# Minibinder variants against a Rhizoctonia solani ricin B lectin domain protein

The target is a ricin B lectin domain-containing protein from the fungus Rhizoctonia solani, and the sequence used may cover just one domain of it. The site spans strands and loops, where arginines lie among methionines, aromatic rings and a glycine-rich stretch.

Target sequence: MASLAPGQYFIRAVSQKDPGSDLFATHQGPGNQVEVAPRGAGPQVWEVTPASDQGGHNIRPIELNNLDSAYLRNMMNGTVILGDRQFLRVNAQDGYYNIWGPYRGGTYGAPDWIGVIDGKLVQRTQHDPPPSLDSYLWEFIPA

Starting minibinder, 68 residues: GRITPHDAEKMNQALFEFDHAVITSEEFAGMSKREQRSFRRGVGDLFKVIQRLYKRAVKAEAEEKARQ

The predicted pose of the binder on its target:
Amino acid sequence: MASLAPGQYFIRAVSQKDPGSDLFATHQGPGNQVEVAPRGAGPQVWEVTPASDQGGHNIRPIELNNLDSAYLRNMMNGTVILGDRQFLRVNAQDGYYNIWGPYRGGTYGAPDWIGVIDGKLVQRTQHDPPPSLDSYLWEFIPA
Amino acid sequence: GRITPHDAEKMNQALFEFDHAVITSEEFAGMSKREQRSFRRGVGDLFKVIQRLYKRAVKAEAEEKARQ
């Protein structure tokens, strides 16, 4: 599976526990934790751009793409919010993508998985996909 | 001065960017496997320090607010 191309996307949570779910990353405005919600329940179109010429991705909502403080990012408290620009890794996995953030302090070499618990985007650090996440794979659907 | 939770967030982001710049460089690719592992372990240890500073900073803020 190829590296994710820059573009505009809906970002669907791929749930192993509920494969029929149809929930999308949905922002709640700058500074607020991102949630998942049904298609059309809120702002759900994200612009993906290269983070640098060395790889990585920046992700932010299209309707706030003029703000330097409205990027998808993880926080050290384990939440995922809209905030200051952050280098993210979006990697092909199992026919979908994972998203890894910069919080790597807990376990040597373990990735920082961005996933969902109880409808909210969170970050967890583990070698294997954390079993506490309701989902940790994402489908990027061109908008 | 005292490190705030916001300071720790900035340190964490800076270290992540530093790590990425090094591991994608030609210089890193030319290192031996032993040197590469040593670098990764060192960066990992620094992330742990920042996490500890963050947790202490959050606790200090919570304790200060409780006295208000």
């Amino acid at each position: 599976m190829a590296s994710l191309a820059p573009g505009q996307y809906f970002i669907r949570a791929v749930s192993q526990k509920d494969p029929g779910s149809d929930l999308f990353a949905t922002h709640q405005g700058p500074g607020n934790q991102v949630e998942v919600a049904p298609r059309g329940a809120g702002p759900q179109v994200w612009e993906v751009t290269p983070a640098s010429d060395q790889g990585g991705h920046n992700i932010r909502p299209i309707e706030l793409n003029n703000l330097d403080s409205a990027y998808l990012r993880n926080m050290m408290n384990g939440t995922v919010i809209l905030g200051d620009r952050q280098f993210l890794r979006v990697n092909a996995q199992d026919g979908y993508y994972n998203i890894w953030g910069p919080y790597r302090g807990g376990t040597y070499g373990a990735p920082d998985w961005i996933g969902v618990i109880d409808g909210k985007l969170v970050q967890r650090t583990q070698h294997d996909p954390p079993p506490s996440l309701d989902s940790y794979l994402w489908e990027f659907i061109p908008a | 001065g005292r490190i705030t939770p916001h300071d720790a967030e900035k340190m964490n982001q800076a270290l992540f960017e530093f790590d990425h710049a090094v591991i994608t460089s030609e210089e890193f690719a030319g290192m031996s496997k032993r040197e590469q592992r040593s670098f990764r372990r060192g960066v990992g240890d620094l992330f742990k320090v920042i996490q500890r500073l963050y947790k202490r900073a959050v606790k200090a803020e919570a304790e200060e607010k409780a006295r208000q």

The binder presents helices 1 and 3 to this site. Helix 1 runs past target Arg73, Met76, Gln86, Phe87 and Pro102, while helix 3 reaches target Met76 and the loop leading to Tyr108.

All structures and changes in binding described here are computed, and none is measured. Each variant is made from and compared with the baseline, meaning the best design up to that point.

## 1. E9Q/Q13D

Both mutations are in binder helix 1. Glu9 forms a salt bridge with target Arg73, lies against Met75 and Met76, and hydrogen bonds to the Met76 backbone. Binder Gln13 rests on target Gln86 and hydrogen bonds to it. Against the target, the E9Q/Q13D form is predicted to perform on a par with the baseline, which stays unchanged.

Gln9 keeps everything but the salt bridge, while Asp13 forms its own with target Arg73 and still bonds to Gln86. Moving the negative charge along the helix may compensate for its loss at position 9.

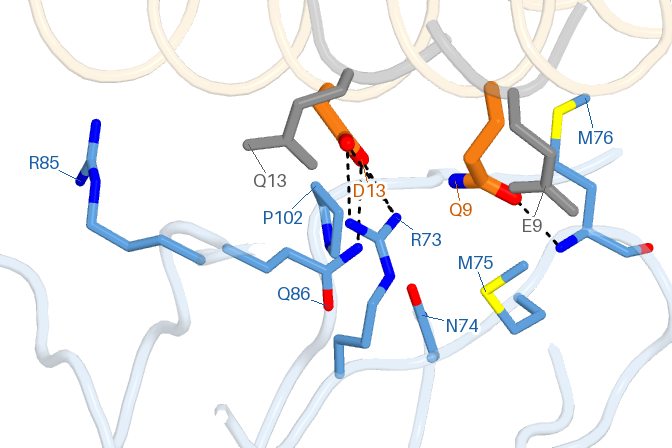
E9Q/Q13D beside target Arg73, Met75, Met76 and Gln86, with old side chains in gray, new ones in orange and target residues in blue. Only one of the repeated predictions is pictured each time, with dashes for its possible hydrogen bonds; the text follows the consensus of the predictions, so the two can differ.

## 2. Q13F/R37K

Binder Gln13, the partner of target Gln86, becomes aromatic, and Arg37 in binder helix 3, which has no lasting target contact, becomes lysine. The predicted consequence is weakened binding, and the variant is dropped.

No reliable bound arrangement emerges, so the new contacts are unknown. A phenyl ring plausibly suits the polar surroundings of position 13 poorly, though the two mutations are not separated.

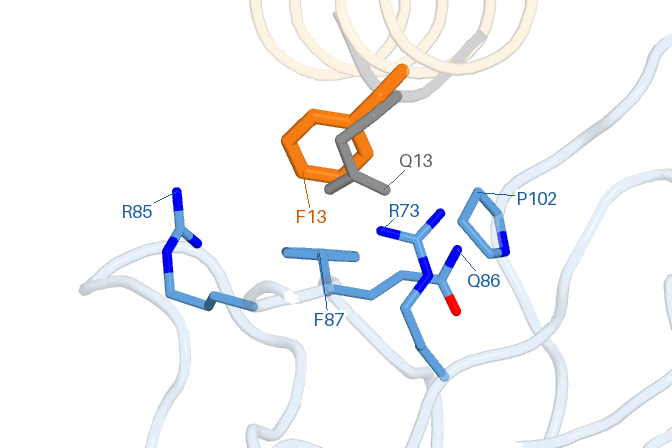
Q13F with target Arg73, Arg85, Gln86 and Phe87.

## 3. E9K/Q13D

This variant reverses the charge of binder Glu9, which pairs with target Arg73, and puts an acid in place of binder Gln13, next to target Gln86. Relative to the baseline, E9K/Q13D is predicted to be detrimental to binding and is not kept.

The binder's placement is too uncertain to assign contacts. Variant 1 differs only in having glutamine at position 9, which points to the lysine, probably through repulsion from target Arg73.

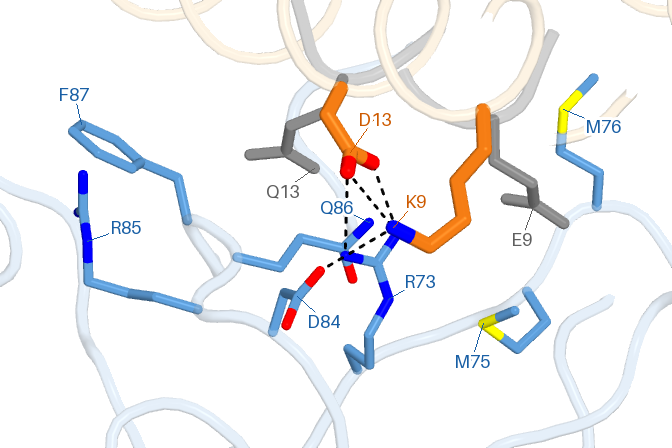
E9K/Q13D with target Arg73, Met75, Met76 and Gln86.

## 4. T24V

Thr24 in binder helix 1 only grazes target Gln54. The T24V form is expected to bind about as well as the baseline, so threonine stays.

Valine, similar in size but without the hydroxyl, settles against target Gln54. This small contact with a polar loop residue seems to add little.

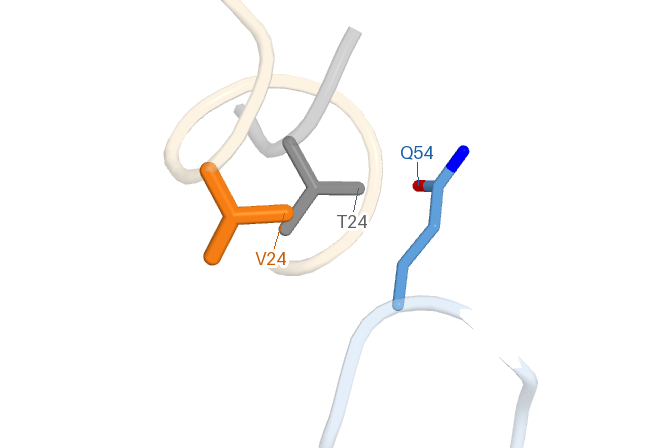
T24V beside target Gln54.

## 5. E9V/F47D

Valine replaces binder Glu9, the salt-bridge partner of target Arg73, and aspartate replaces Phe47 in binder helix 3, which brushes target Gly105. The computed result is weaker binding, and the baseline stands.

The modelled complex is too uncertain to read. Losing the charge pair could be responsible, as could placing an acid where a hydrophobic ring sat, or both.

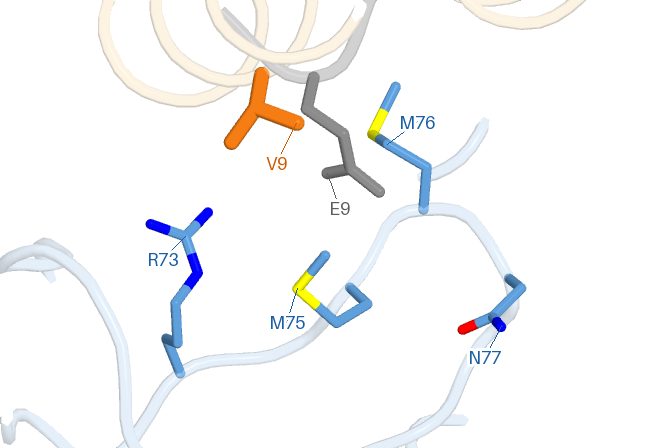
E9V with target Arg73, Met75, Met76 and Asn77.

## 6. F16W/F47Y

Phe16 in binder helix 1 lies on target Phe87, Gly101 and Pro102, while binder Phe47 makes only glancing contact with target Gly105. F16W/F47Y is predicted to benefit binding relative to the baseline, and both mutations are carried forward.

Trp16 keeps the old packing, extends to target Arg89 and hydrogen bonds to the Phe87 backbone. Binder Tyr47 now rests against target Tyr103. Tryptophan offers a broader ring and an NH donor that phenylalanine lacks, but the new tyrosine contact may contribute as well.

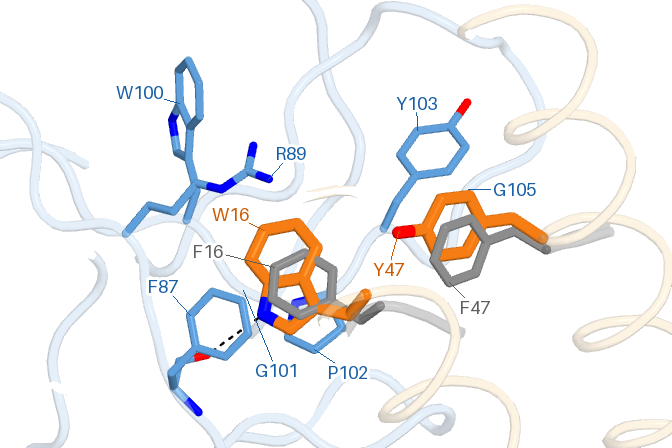
F16W/F47Y with target Phe87, Arg89, Gly101, Pro102 and Tyr103.

## 7. E9Y/Q51A

Binder Glu9 pairs with target Arg73, and Gln51 in binder helix 3 lies along target Arg104 and hydrogen bonds to its backbone. Against the target, the E9Y/Q51A form is predicted to perform far worse than the baseline and is discarded.

Tyr9 hydrogen bonds to target Arg73 and touches both it and Met76, but carries no charge. Binder Ala51 scarcely reaches target Met76, Arg104 and Gly105. Loosening both helices at once may explain the size of the drop.

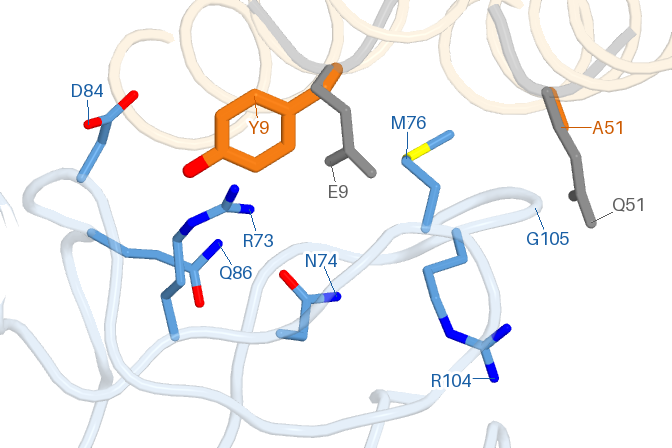
E9Y/Q51A with target Arg73, Met76, Arg104 and Gly105.

## 8. E9I

Here the only change is to binder Glu9, which contacts target Arg73, Met75 and Met76. The modelled consequence of E9I is weakened binding, so glutamate is retained.

Ile9 touches just target Met76, with neither the salt bridge nor the backbone hydrogen bond. Elsewhere, binder Trp16 gains contact with target Trp100, while binder Gln13 and Arg40 lose their packing against target Gln86 and Tyr108, respectively. Hydrophobic contact apparently cannot replace the polar interactions of the glutamate.

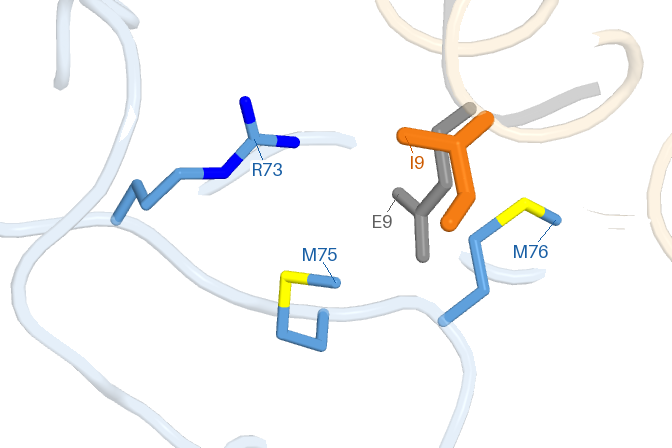
E9I with target Arg73, Met75 and Met76.

## 9. Q51W

Binder Gln51, which leans on target Arg104 and bonds to its backbone, becomes tryptophan. Relative to the baseline, Q51W is predicted to be beneficial for binding, and it is adopted.

Trp51 gives up the hydrogen bond but spans target Met76, Arg104 and Gly105. A broad, flat ring suits a methionine, an arginine side chain and the exposed backbone of a glycine, and the extra packing probably outweighs the lost bond.

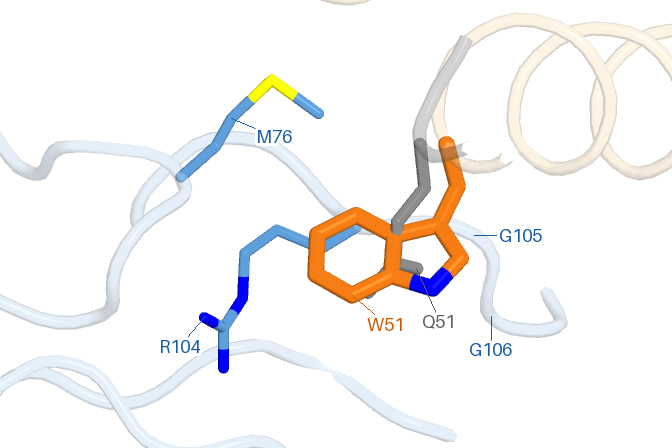
Q51W with target Met76, Arg104, Gly105 and Gly106.

## 10. I23M/K48H

Ile23 in binder helix 1 skims target Arg89 and Tyr108, and Lys48 in binder helix 3 just reaches target Gly105. The I23M/K48H form is computed to perform on a par with the baseline and is not taken up.

Met23 only brushes target Tyr108, and binder His48 sits against target Gly106. Both positions appear too peripheral for these exchanges to matter much.

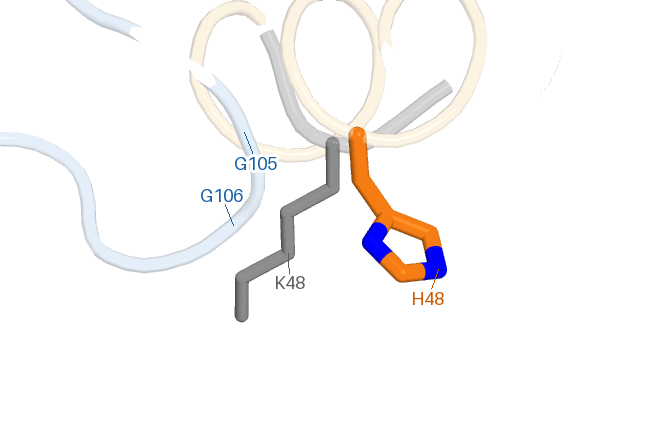
K48H beside target Gly105 and Gly106.

## 11. E9Q/D19I

Two acids in binder helix 1 are replaced: Glu9, paired with target Arg73, and Asp19, which touches and hydrogen bonds to target Tyr108. The predicted consequence is greatly weakened binding, and neither mutation is kept.

Gln9 holds on to target Met75 and Met76 without the salt bridge, and binder Ile19 finds no stable partner. Binder Trp16 also loses contact with target Tyr103, binder His20 its hydrogen bond to target Arg89, and binder Trp51 its contact with target Gly105. Unlike variant 1, this binder has no Asp13 to supply the missing charge, though the loss of Asp19 may matter as much or more.

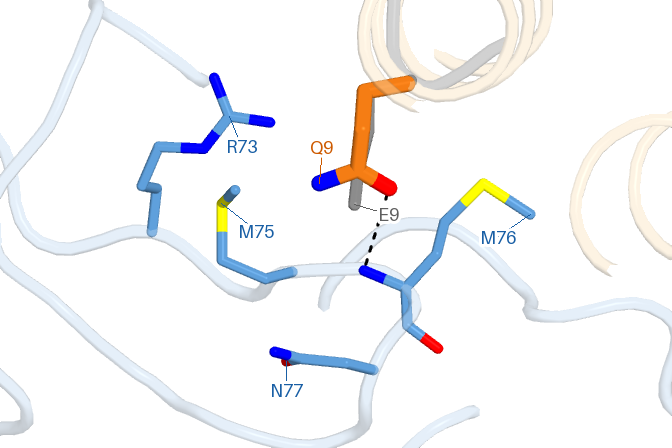
E9Q with target Arg73, Met75, Met76 and Asn77.

## 12. I23Y/R40H

Binder Ile23 lightly touches target Arg89 and Tyr108, while Arg40 in binder helix 3 lies against that same tyrosine. I23Y/R40H is expected to be neutral for binding, leaving the baseline as it is.

His40 keeps the packing and adds a hydrogen bond to target Tyr108, which binder Tyr47 now also reaches. Binder Tyr23 makes no consistent contact. The contacts do not explain why these additions bring no predicted gain.

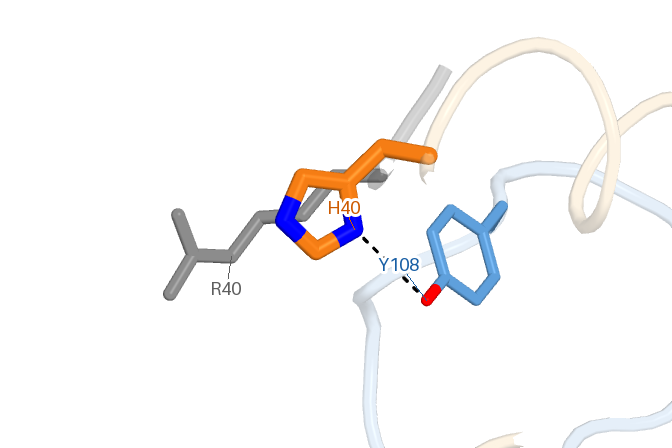
R40H beside target Tyr108.

## 13. E9S

A short polar side chain replaces binder Glu9, which engages target Arg73, Met75 and Met76. Against the target, the E9S form is predicted to perform worse than the baseline and is set aside.

Ser9 hydrogen bonds to target Arg73 and touches Met76, but loses Met75 and the backbone bond. Binder Tyr47 gains contact with target Tyr108. A neutral hydrogen bond seems a poor substitute for the charge and reach of glutamate.

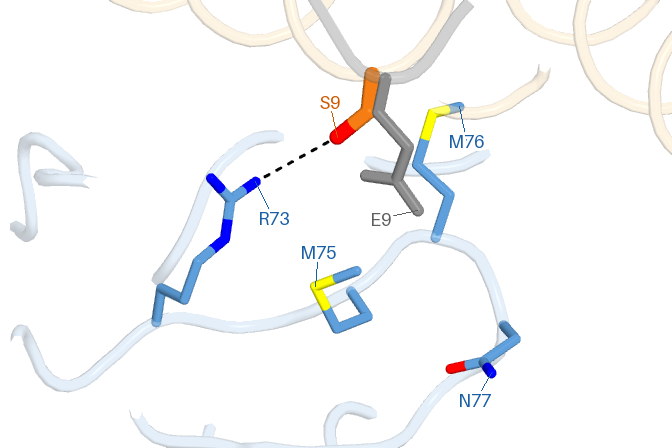
E9S with target Arg73, Met75, Met76 and Asn77.

## 14. Q13D/D45R

Binder Gln13 touches and hydrogen bonds to target Gln86, whereas Asp45 in binder helix 3 has no regular target partner. The computed consequence of Q13D/D45R is strengthened binding, and this variant becomes the baseline.

Asp13 keeps the bond to target Gln86 and adds a salt bridge to Arg73, this time with binder Glu9 still present. Binder His20 loses its hydrogen bond to target Arg89. A second acid at target Arg73 is a plausible source of the gain. Binder Arg45 forms no lasting contact, but an indirect contribution cannot be excluded.

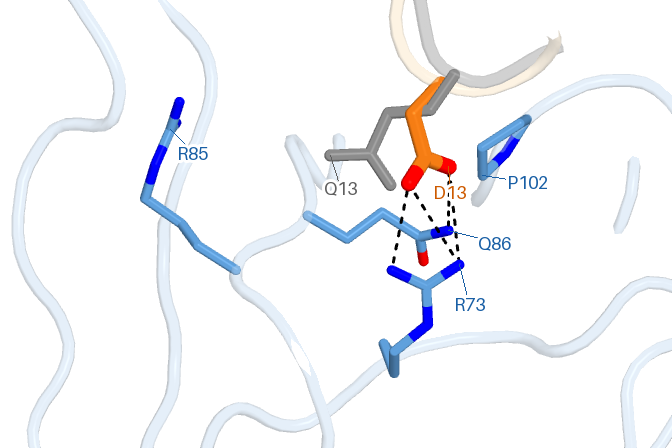
Q13D with target Arg73, Arg85, Gln86 and Pro102.

## 15. W16F/W51L

Binder Trp16 covers target Phe87, Arg89 and Gly101 through Tyr103, and bonds to the Phe87 backbone. Binder Trp51 covers target Met76, Arg104 and Gly105. Relative to the baseline, W16F/W51L is predicted to be detrimental to binding, so both tryptophans stay.

Phe16 touches the same residues but cannot donate the hydrogen bond, and binder Leu51 no longer reaches target Arg104. Either loss, or both, could account for the result.

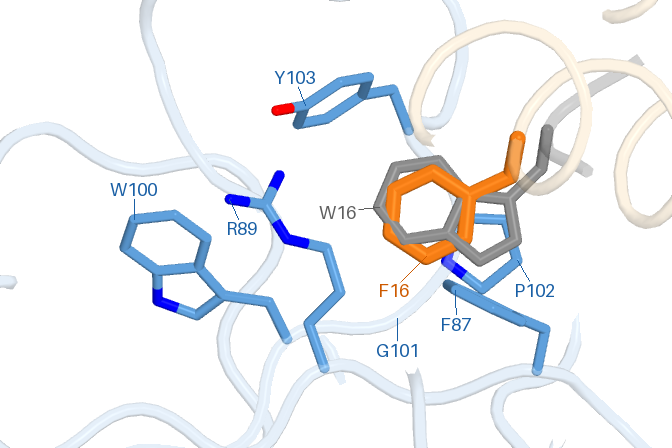
W16F with target Phe87, Arg89, Gly101, Pro102 and Tyr103.

## 16. W16Q/T24H

Glutamine replaces binder Trp16 on the patch around target Phe87 and Pro102, and histidine replaces binder Thr24, which grazes target Gln54. The W16Q/T24H form is modelled as binding less well than the baseline and is dropped.

Gln16 preserves the backbone hydrogen bond but packs against only target Phe87 and Pro102, while binder His24 remains marginal. Binder Glu17 loses contact with target Phe87, and binder Trp51 with target Arg104. Together with variant 15, this suggests that position 16 benefits from both a ring and a donor, although neither variant changes it alone.

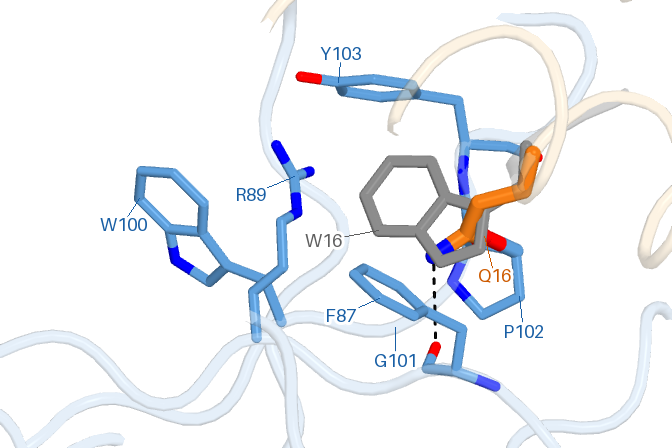
W16Q with target Phe87, Arg89, Gly101, Pro102 and Tyr103.

## 17. V49A

Val49 in binder helix 3 has no persistent contact with the target. The predicted consequence of V49A is preserved binding, and the baseline keeps valine.

Ala49 is likewise out of contact, which probably explains why trimming the side chain makes little difference.

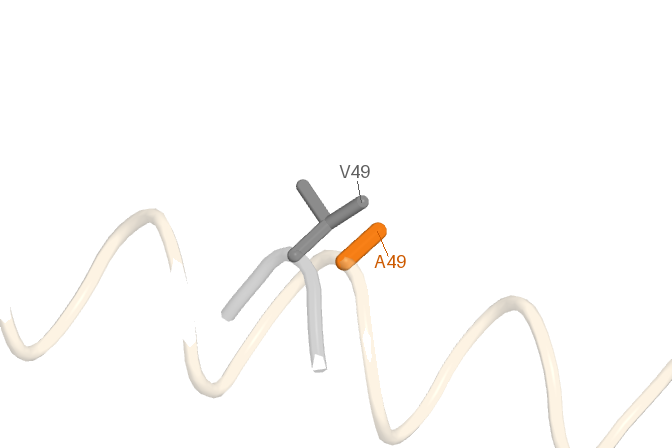
V49A, with no target residue near enough to be drawn.

## 18. I23T

In the current baseline, Ile23 of binder helix 1 does not consistently touch the target. I23T is expected to be neutral for binding and is not carried forward.

Thr23 only skims target Tyr108. As with methionine and tyrosine here, the side chain seems too far out on the rim to have much effect.

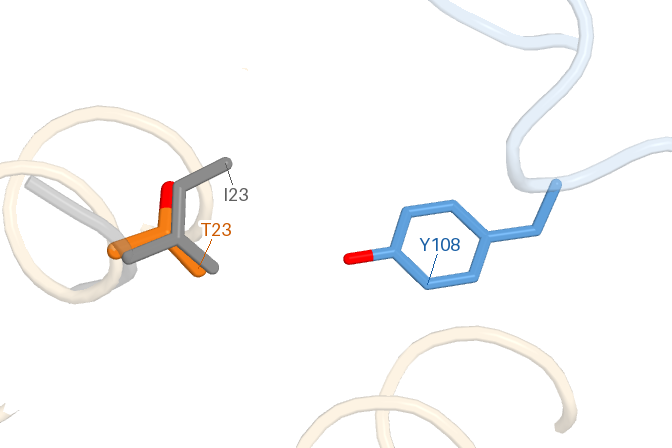
I23T beside target Tyr108.

## The resulting design

The best design carries Q13D/F16W/D45R/F47Y/Q51W, accumulated from variants 6, 9 and 14. It is predicted to bind far better than the starting minibinder, and its interface is modelled with confidence.

Final sequence: GRITPHDAEKMNDALWEFDHAVITSEEFAGMSKREQRSFRRGVGRLYKVIWRLYKRAVKAEAEEKARQ

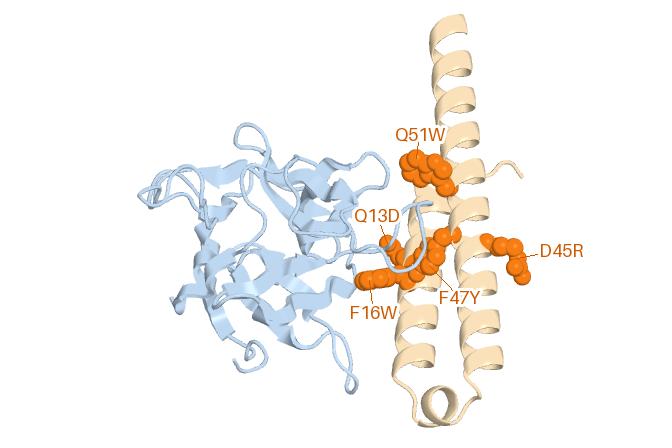
The whole final complex, with the target in pale blue, the binder in pale orange and side chains that differ from the start as orange spheres.

## What this target wants from a binder

The predictions favor negative charge facing target Arg73. Binder Glu9 and Asp13 both form salt bridges to it, with the glutamate also holding target Met75 and Met76 and the aspartate bonding to target Gln86.

They also favor large aromatic side chains along the target loop from Gly101 to Gly105. The clearest case is binder Trp51, introduced on its own, which links that loop to target Met76. Binder Trp16 combines broad packing with a hydrogen bond to the backbone of target Phe87, and binder Tyr47 meets target Tyr103, though their gain is seen only as a pair. In supporting roles, binder Asn12 and Tyr54 lie against target Met76, binder Glu17 pairs with target Arg85, binder His20 rests on target Phe87, and binder Arg40 on target Tyr108.

The mutations tried at binder positions 23, 40, 48 and 49, along with T24V, change predicted binding little. Variants containing Q13F, D19I or F47D fare worse, each alongside another mutation, so these call for caution. Above all, the predictions argue against putting a positive charge at binder position 9, leaving target Arg73 without an acidic partner, and shrinking the tryptophans at binder positions 16 and 51.